Nanobody Variants Against a Bacterial DSBA Oxidoreductase

The target, a bacterial DSBA oxidoreductase: MITTATGELSLPVSDRDHIRGPKNAPVTLVEYSDYECPYCGRAHFIVKELQQLTGDLMRFVYRHFPLTSVHPHAEQAAEAAEAAGAQGKFWEMHNHLLEHQQALDRKHLIEYAANLGLDVPRFSHELAEHAHVARIREDLLSGIQSGVNGTPTFFINGVRHDGSYDLRSLLAAIQNAAES

The starting nanobody, numbered sequentially like the target: QVQLVETGGGLVQPGGSLRLSCTASGFTVSSHLMNWVRQAPGKGLEWLSGISAGSGTTTYADSVKGRFTISRDNAKNTLYLQMNSLQPDDTAVYFCAKNPDVVFDDDGSISVEDAWGQGTQVTVSS

Backbone model:
Amino acid sequence: MITTATGELSLPVSDRDHIRGPKNAPVTLVEYSDYECPYCGRAHFIVKELQQLTGDLMRFVYRHFPLTSVHPHAEQAAEAAEAAGAQGKFWEMHNHLLEHQQALDRKHLIEYAANLGLDVPRFSHELAEHAHVARIREDLLSGIQSGVNGTPTFFINGVRHDGSYDLRSLLAAIQNAAES
Amino acid sequence: QVQLVETGGGLVQPGGSLRLSCTASGFTVSSHLMNWVRQAPGKGLEWLSGISAGSGTTTYADSVKGRFTISRDNAKNTLYLQMNSLQPDDTAVYFCAKNPDVVFDDDGSISVEDAWGQGTQVTVSS
């Protein structure tokens, strides 16, 4: 009842999600991911390449899955992305966090917000009050319910991708899903 | 052998109160981030509240802030949710959940283990 046995996405993509690319793309790629996970940092560059290669075929959705027992800064990095998103800069902060995974302590997160031109007092307050933690925990719970058992985990048109997440494997799976 | 068992649900009138309990075995409640979540009929999971390992810092969803209180009793290895001012929209199955543990595989990848109770039904109806 909490975990699906089918490897299908339990929470459908909606306007609550952070989506990059055409809203009506025939393929939706969902990533459950952790800003402090090195494999997620590598996947970031693979997804950037996929977006170039697929064009209007694919839209990309990012969902939080912070592994707080081993990654002490993962949840606060996710909070930083959401706080930036509240000021219209989710994807800018998202990219920066994945490209600077060794510097996710609070001091660096505040520096990143300043460099993006955010309202830093607002950003800092939202981190201190955990203003976005409910949204992050909802993403985490939806991933657990969908059978996410590691990061990164990808779903293509609602179905978990069980193969390798290298560029060739993901591209082939995306192209196959577009032809179905 | 990780287990979580929720109790204390039932039928209550609007404005009423209930206290949910979640007894843990196979792990120590105070050593993990613990959560209460709920699922209304036909809805997805909604996170309600969490209590951190060690220090016991509490957080709440806006929908329950001021009405619900998370707490724990370390001697009994039990998590609680005190629910006040209940309304019909609070009708749901309530679960306690341990934040997922990670397991390191030999190749350096991370696997996630979760623990959830079976849930307890709360029905708010006049």
């Amino acid at each position: 009842m909490i975990t699906t046995a089918t490897g299908e996405l339990s929470l459908p993509v909606s306007d609550r999600d952070h989506i990059r690319g055409p809203k009506n793309a025939p393929v939706t790629l969902v990533e459950y991911s952790d800003y402090e996970c090195p494999y997620c940092g590598r996947a970031h560059f693979i997804v950037k390449e996929l977006q170039q290669l697929t064009g209007d075929l694919m839209r990309f959705v990012y969902r939080h899955f912070p592994l707080t027992s081993v990654h002490p800064h993962a949840e606060q990095a996710a909070e930083a992305a959401e706080a930036a998103g509240a000021q219209g800069k989710f994807w800018e902060m998202h990219n920066h966090l994945l490209e600077h995974q060794q510097a996710l302590d609070r001091k660096h997160l505040i520096e990143y917000a300043a460099n993006l031109g955010l309202d830093v007092p607002r950003f800092s307050h939202e981190l201190a009050e955990h203003a976005h933690v409910a949204r992050i925990r909802e993403d985490l719970l939806s991933g657990i319910q969908s059978g996410v058992n590691g990061t990164p985990t990808f779903f293509i048109n609602g179905v978990r991708h069980d193969g390798s997440y290298d560029l060739r494997s993901l591209l082939a799976a995306i192209q196959n899903a577009a032809e179905s | 052998q990780v287990q979580l068992v929720e109790t204390g649900g039932g039928l209550v009138q609007p404005g009423g109160s209930l206290r949910l309990s979640c007894t843990a075995s196979g792990f120590t409640v105070s050593s993990h981030l613990m959560n209460w979540v709920r699922q209304a009929p036909g809805k997805g999971l909604e996170w309600l509240s969490g209590i951190s390992a060690g220090s016991g810092t509490t957080t709440y969803a806006d929908s329950v802030k001021g009405r619900f209180t998370i707490s724990r009793d370390n001697a009994k290895n039990t998590l609680y949710l005190q629910m006040n001012s209940l309304q019909p929209d609070d009708t749901a199955v309530y679960f306690c959940a341990k934040n997922p543990d990670v397991v390191f595989d030999d190749d350096g990848s991370i696997s996630v283990e979760d623990a959830w109770g079976q849930g307890t039904q709360v029905t708010v109806s006049s």

Every structure below, and every gain, loss or tie in binding, was a computational estimate rather than a measurement.

1. The first design combined D to L at position 101, V to Q at position 102 and S to T at position 111. This form was predicted to grip the target far less tightly than the starting binder, which served as the reference until a design bettered it. In the binder's CDR3 loop, V102 had rested against target L67 and V70, while D101 and S111 had grazed target S69 and N149, respectively. The variant could not be placed reliably, and no single edit could be blamed from this design alone.

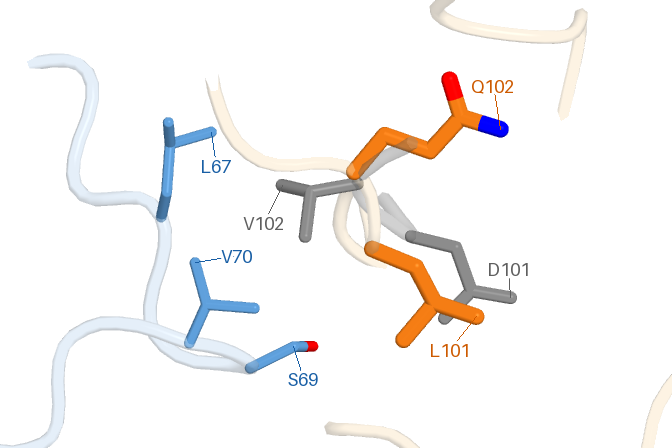
The edits V to Q at position 102 and D to L at position 101 by target L67, S69 and V70, with old side chains gray, new ones orange and target residues blue. Only one of the repeated predictions is pictured each time, with dashes for its possible hydrogen bonds; some don't hold up in repeat predictions, and the text doesn't count them.

2. The edit here was D to L at position 101 alone, and predicted binding worsened greatly. Again no dependable pose emerged. This edit was thus enough for a large loss without the other two. The aspartate's light touch on target S69 hardly explained so much, though it may have helped shape the loop.

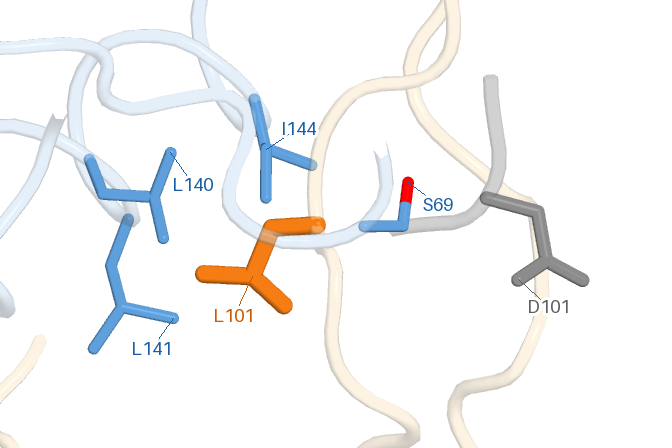
The edit D to L at position 101, laid onto the reference pose near target S69, L140, L141 and I144.

3. The variant with E to Y at position 113 bound worse, by prediction. Binder E113, in CDR3, had made no lasting contact with the target, and the tyrosine variant had no trustworthy pose, so the contacts left this loss unexplained.

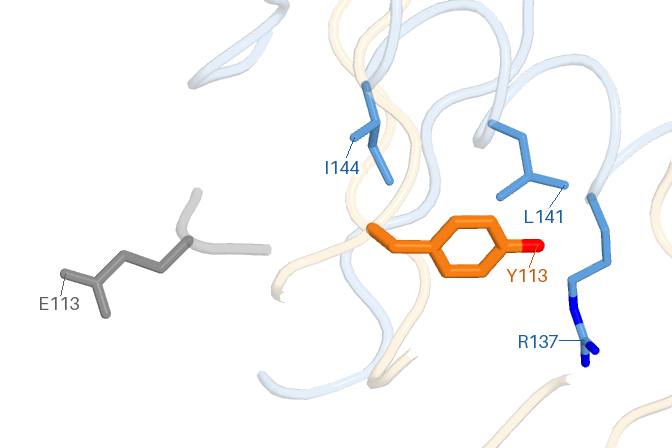
The edit E to Y at position 113, laid onto the reference pose near target R137, L141 and I144.

4. With D to G at position 107, the binder was predicted to grip far more tightly, and this design became the reference. The aspartate had lacked a steady partner, whereas the glycine brushed target Y39. Elsewhere in CDR3, D105 now lay against Y39 and hydrogen-bonded to it, and P100 met target F65, although V102 left target L67. Shedding a charge, or gaining backbone freedom, may have let the loop settle onto the target.

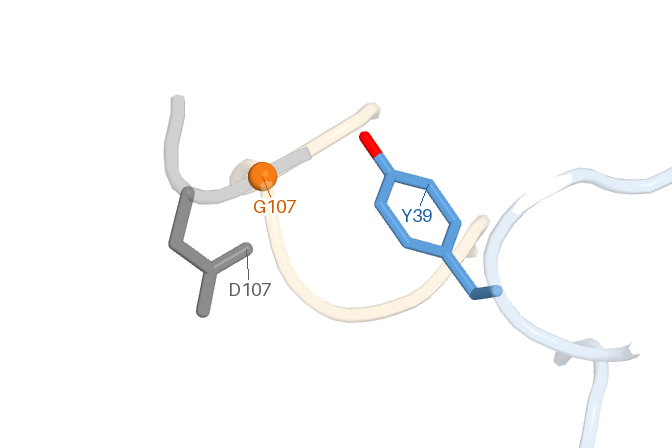
The edit D to G at position 107 beside target Y39, with the old binder laid onto the new pose.

5. Next came G to E at position 107, and computed binding fell steeply. The glutamate found no stable partner, and the preceding contact changes were reversed, including the hold of binder D105 on target Y39. Both acidic residues had now fared poorly here, suggesting that negative charge was unwelcome. G107 stayed.

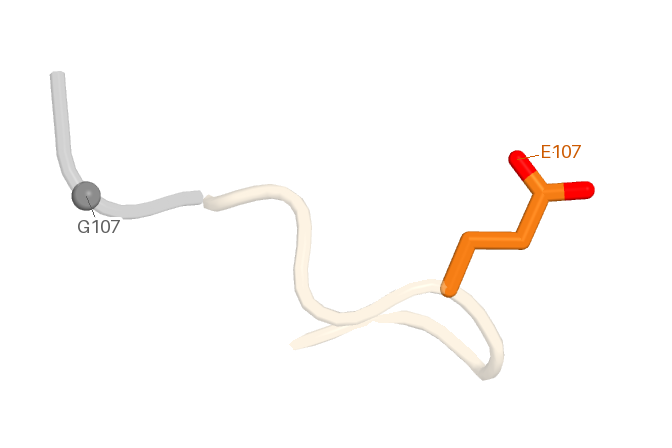
The edit G to E at position 107, with the old binder laid onto the new pose and no target residue near enough to draw.

6. The variant with D to W at position 105 was expected to bind far worse. Tryptophan still leaned on target Y39 but lost the aspartate's hydrogen bond to it. A new backbone hydrogen bond from binder D106 to Y39 apparently did not compensate, so a small hydrogen-bond acceptor seemed more useful than a large ring.

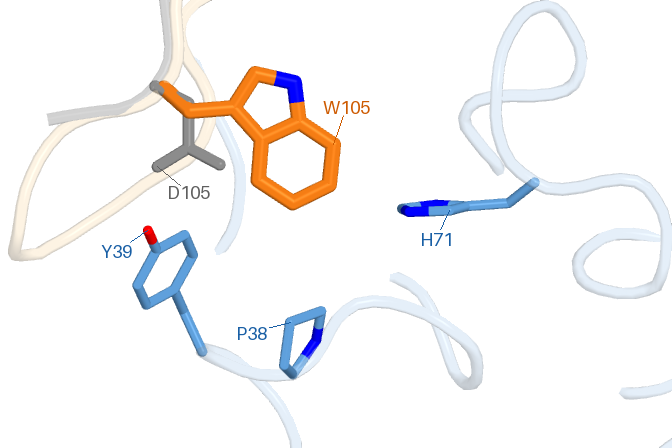
The edit D to W at position 105, with target P38, Y39 and H71.

7. Carrying D to I at position 101 and G to I at position 108, the binder had a far weaker modelled grip. In the reference, binder D101 had hydrogen-bonded to target S69, and the backbone of binder G108 to target Y165. The variant's placement was uncertain. Isoleucine's side chain could not replace the S69 bond, which echoed the leucine result, but either edit might have contributed.

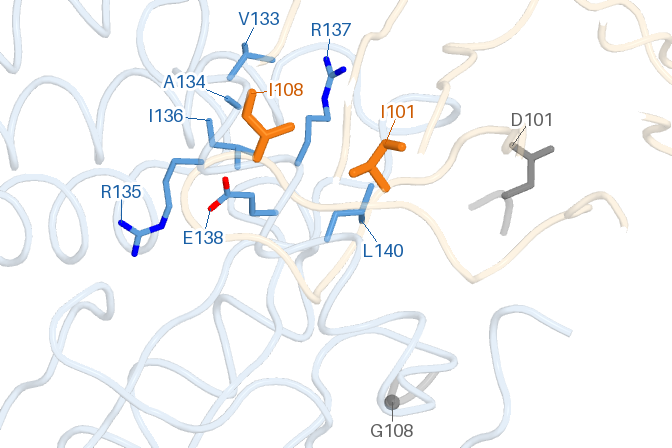
The edits G to I at position 108 and D to I at position 101, laid onto the reference pose, with target residues including V133, R137 and L140.

8. The edit examined next was G to R at position 50, in CDR2: predicted binding worsened. Glycine had only skimmed target R137. Arginine formed a salt bridge with target E75 but also pressed its positive charge against R137, which lost its contacts with binder L33 and N35 while gaining a hydrogen bond from T59. Repulsion between the arginines plausibly outweighed the salt bridge.

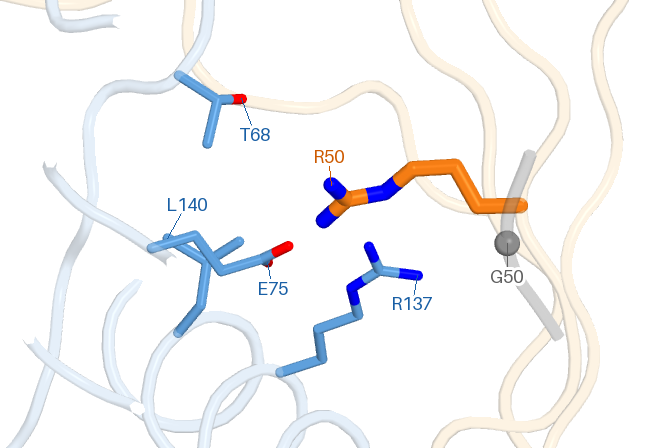
The edit G to R at position 50, with target T68, E75, R137 and L140.

9. The variant with V to S at position 112 was computed to bind far worse. This CDR3 valine had nestled among target F65, L67, N149 and G150, with a hydrogen bond between its backbone and that of N149. Serine kept none of these contacts. The nonpolar side chain probably anchored the segment so that the backbones could pair.

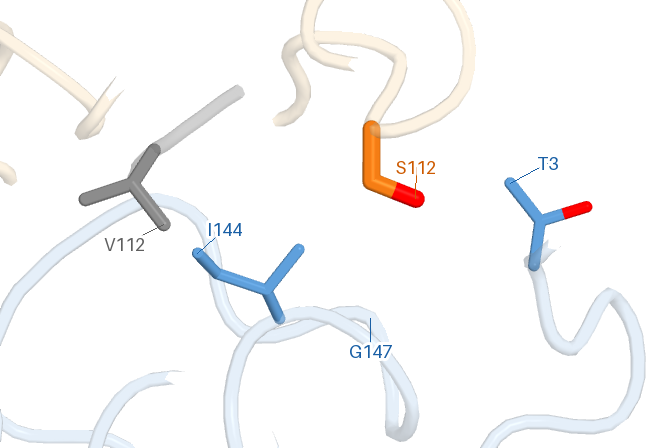
The edit V to S at position 112, with the old binder laid onto the new pose near target T3, I144 and G147.

10. A form with N to D at position 35, G to N at position 107 and S to G at position 109 was predicted to grip about as tightly as the reference, which was retained. In CDR1, binder D35 turned a hydrogen bond with target R137 into a salt bridge. Binder N107 lightly touched target Y39 and T151, and the faint contacts of position 109 moved to target N149 and G150. The pose shifted, adding some contacts but costing binder D101 and D105 their hydrogen bonds, so gains and losses may have cancelled. In this company, a neutral residue other than glycine was tolerated at 107.

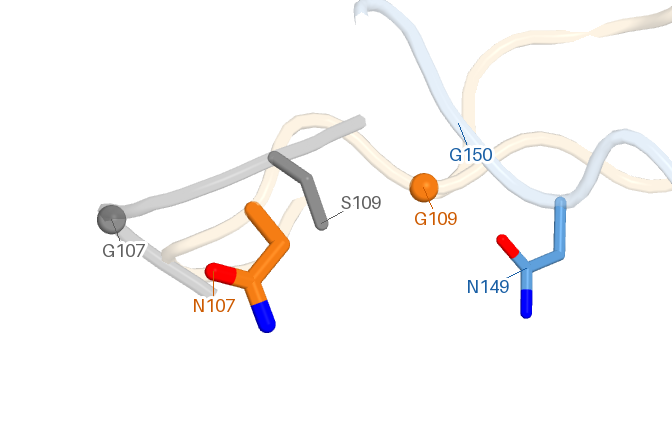
The edits G to N at position 107 and S to G at position 109 near target N149 and G150, with the old binder laid onto the new pose.

11. Here the edits were G to R at position 108 and I to V at position 110, and predicted binding improved, making this the reference. Both CDR3 positions kept their backbone hydrogen bonds, to target Y165 and T151 respectively. The shorter valine stayed against target Y39 but exchanged C37 and L67 for T151. Binder L45 gained target L141, while T59 left target V133. These small trades did not clearly explain the gain or assign it to either edit.

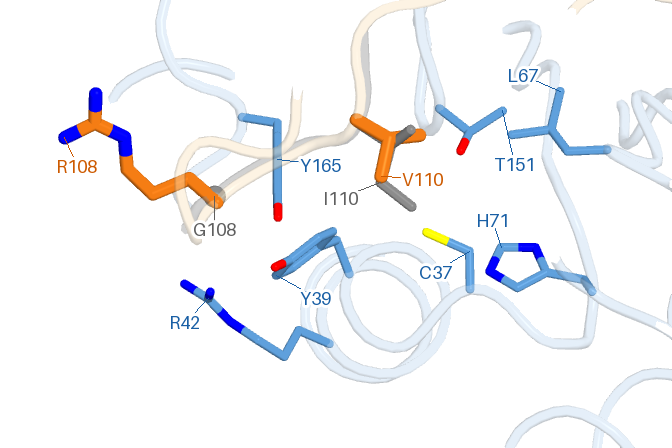
The edits I to V at position 110 and G to R at position 108, with target residues including C37, Y39, L67, T151 and Y165.

12. The variant with N to E at position 99 and R to G at position 108 bound about equally, by prediction, and was not carried forward. In CDR3, glutamate kept the asparagine's hydrogen bond to target T68 and added one to the backbone of target S69. Glycine preserved the backbone bond to target Y165. Either both edits mattered little or they offset each other.

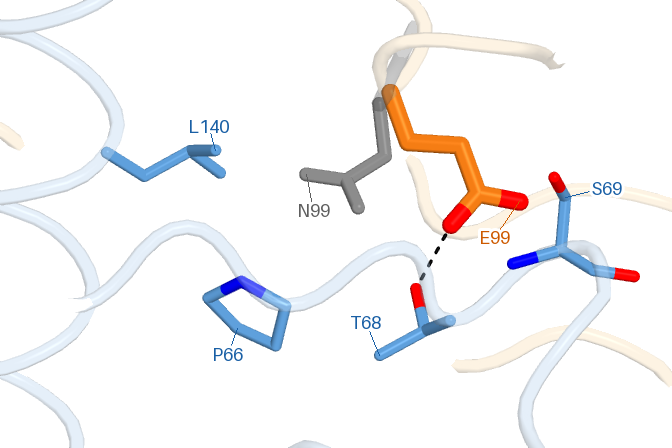
The edit N to E at position 99, with target P66, T68, S69 and L140.

13. With V to S at position 112, now made in the newer reference, the binder was predicted to hold far less tightly. Serine again lost all of the valine's contacts. Further along the loop, D105 let go of target Y39, and the bond to target Y165 passed from R108 to G107. A large loss in two backgrounds strengthened the case for valine as an anchor.

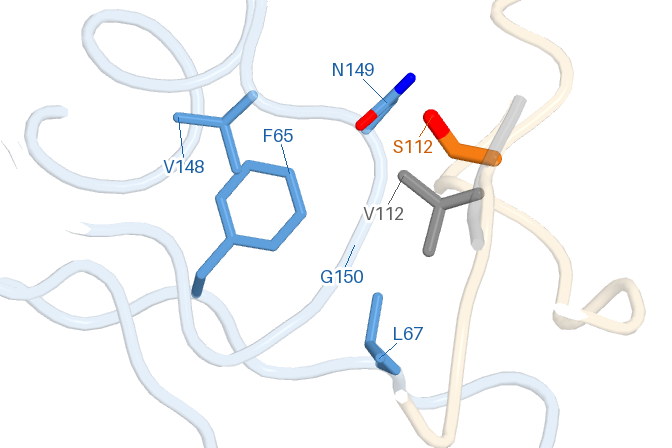
The edit V to S at position 112, with target F65, L67, N149 and G150.

14. The next edit was P to S at position 100, and modelled binding dropped sharply. Proline had sat against a hydrophobic patch of target F65, L140 and I144, whereas serine merely grazed target S69. Binder V110 and V112 each lost a contact too. The proline ring likely supplied both nonpolar surface and stiffness near the base of CDR3.

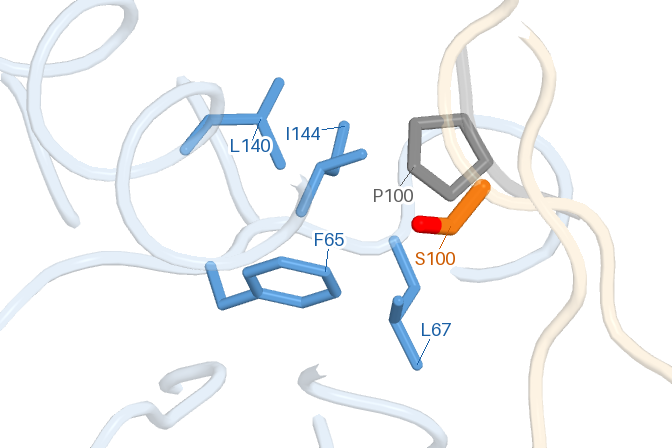
The edit P to S at position 100, with target F65, L67, L140 and I144.

15. The variant with G to Y at position 50, N to E at position 99 and V to I at position 110 was predicted to bind better and became the reference. Binder Y50 lay against target E75 and R137 and hydrogen-bonded to E75, reaching the same pair as arginine had without the positive charge. Binder E99 kept the bond to target T68 and formed a salt bridge with R137, while I110 regained target C37 and L67. A better match around R137 was a plausible cause, but no edit was tested alone.

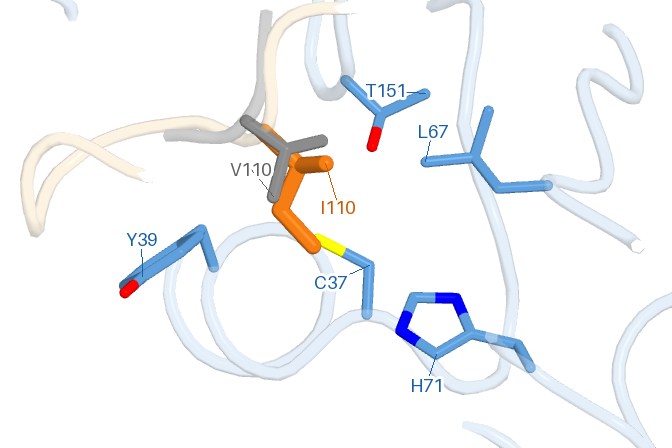
The edit V to I at position 110, with target C37, Y39, L67, H71 and T151.

16. The form with R to G at position 108 and V to E at position 112 had a far looser predicted grip and was set aside. The backbone at 108 switched from target Y165 to T151, and glutamate lost the valine's contacts with target L67 and N149. Since glycine at 108 had been tolerated before, a charge at the nonpolar anchor was the likelier cause.

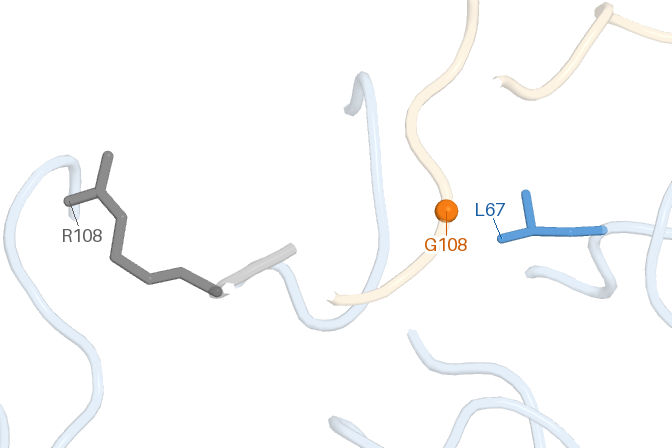
The edit R to G at position 108 near target L67, with the old binder laid onto the new pose.

Design 15 was the best overall, with a confidently modelled interface and far better predicted binding than the start. It carried G to Y at position 50, N to E at position 99, D to G at position 107 and G to R at position 108.

Its sequence: QVQLVETGGGLVQPGGSLRLSCTASGFTVSSHLMNWVRQAPGKGLEWLSYISAGSGTTTYADSVKGRFTISRDNAKNTLYLQMNSLQPDDTAVYFCAKEPDVVFDDGRSISVEDAWGQGTQVTVSS

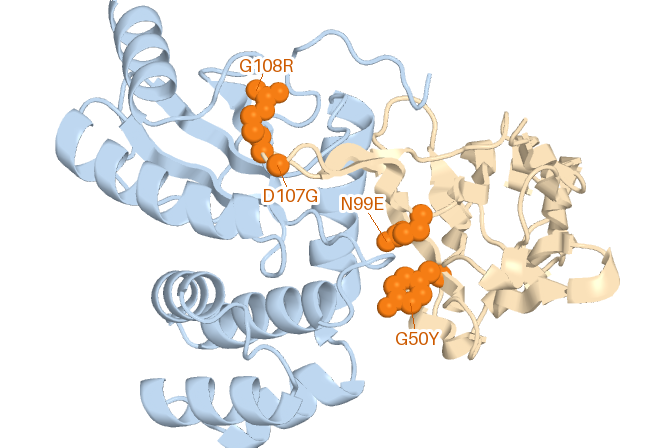
The whole final complex, with the target pale blue, the binder pale orange and side chains that differ from the start as orange spheres.

Against this target, the predictions favored a CDR3 with compact nonpolar anchors: P100 against target I144, isoleucine or valine at 110 against target Y39, and V112 against target L67, with the backbones at 110 and 112 paired to target T151 and N149. They also favored small hydrogen-bond acceptors, D101 and D105, facing target S69 and Y39, and glycine at 107. Around target R137, the best design offered N35, a neutral aromatic Y50 and an acidic E99. Its hydrophobic framework residues V37, L45, W47, F95 and W116, never varied, covered target I2 and the helical surface from V133 to Q145. The predictions disfavored acidic residues at binder position 107, polar or charged ones at 112, aliphatic ones at 101, serine at 100, tryptophan at 105, tyrosine at 113 and arginine at 50.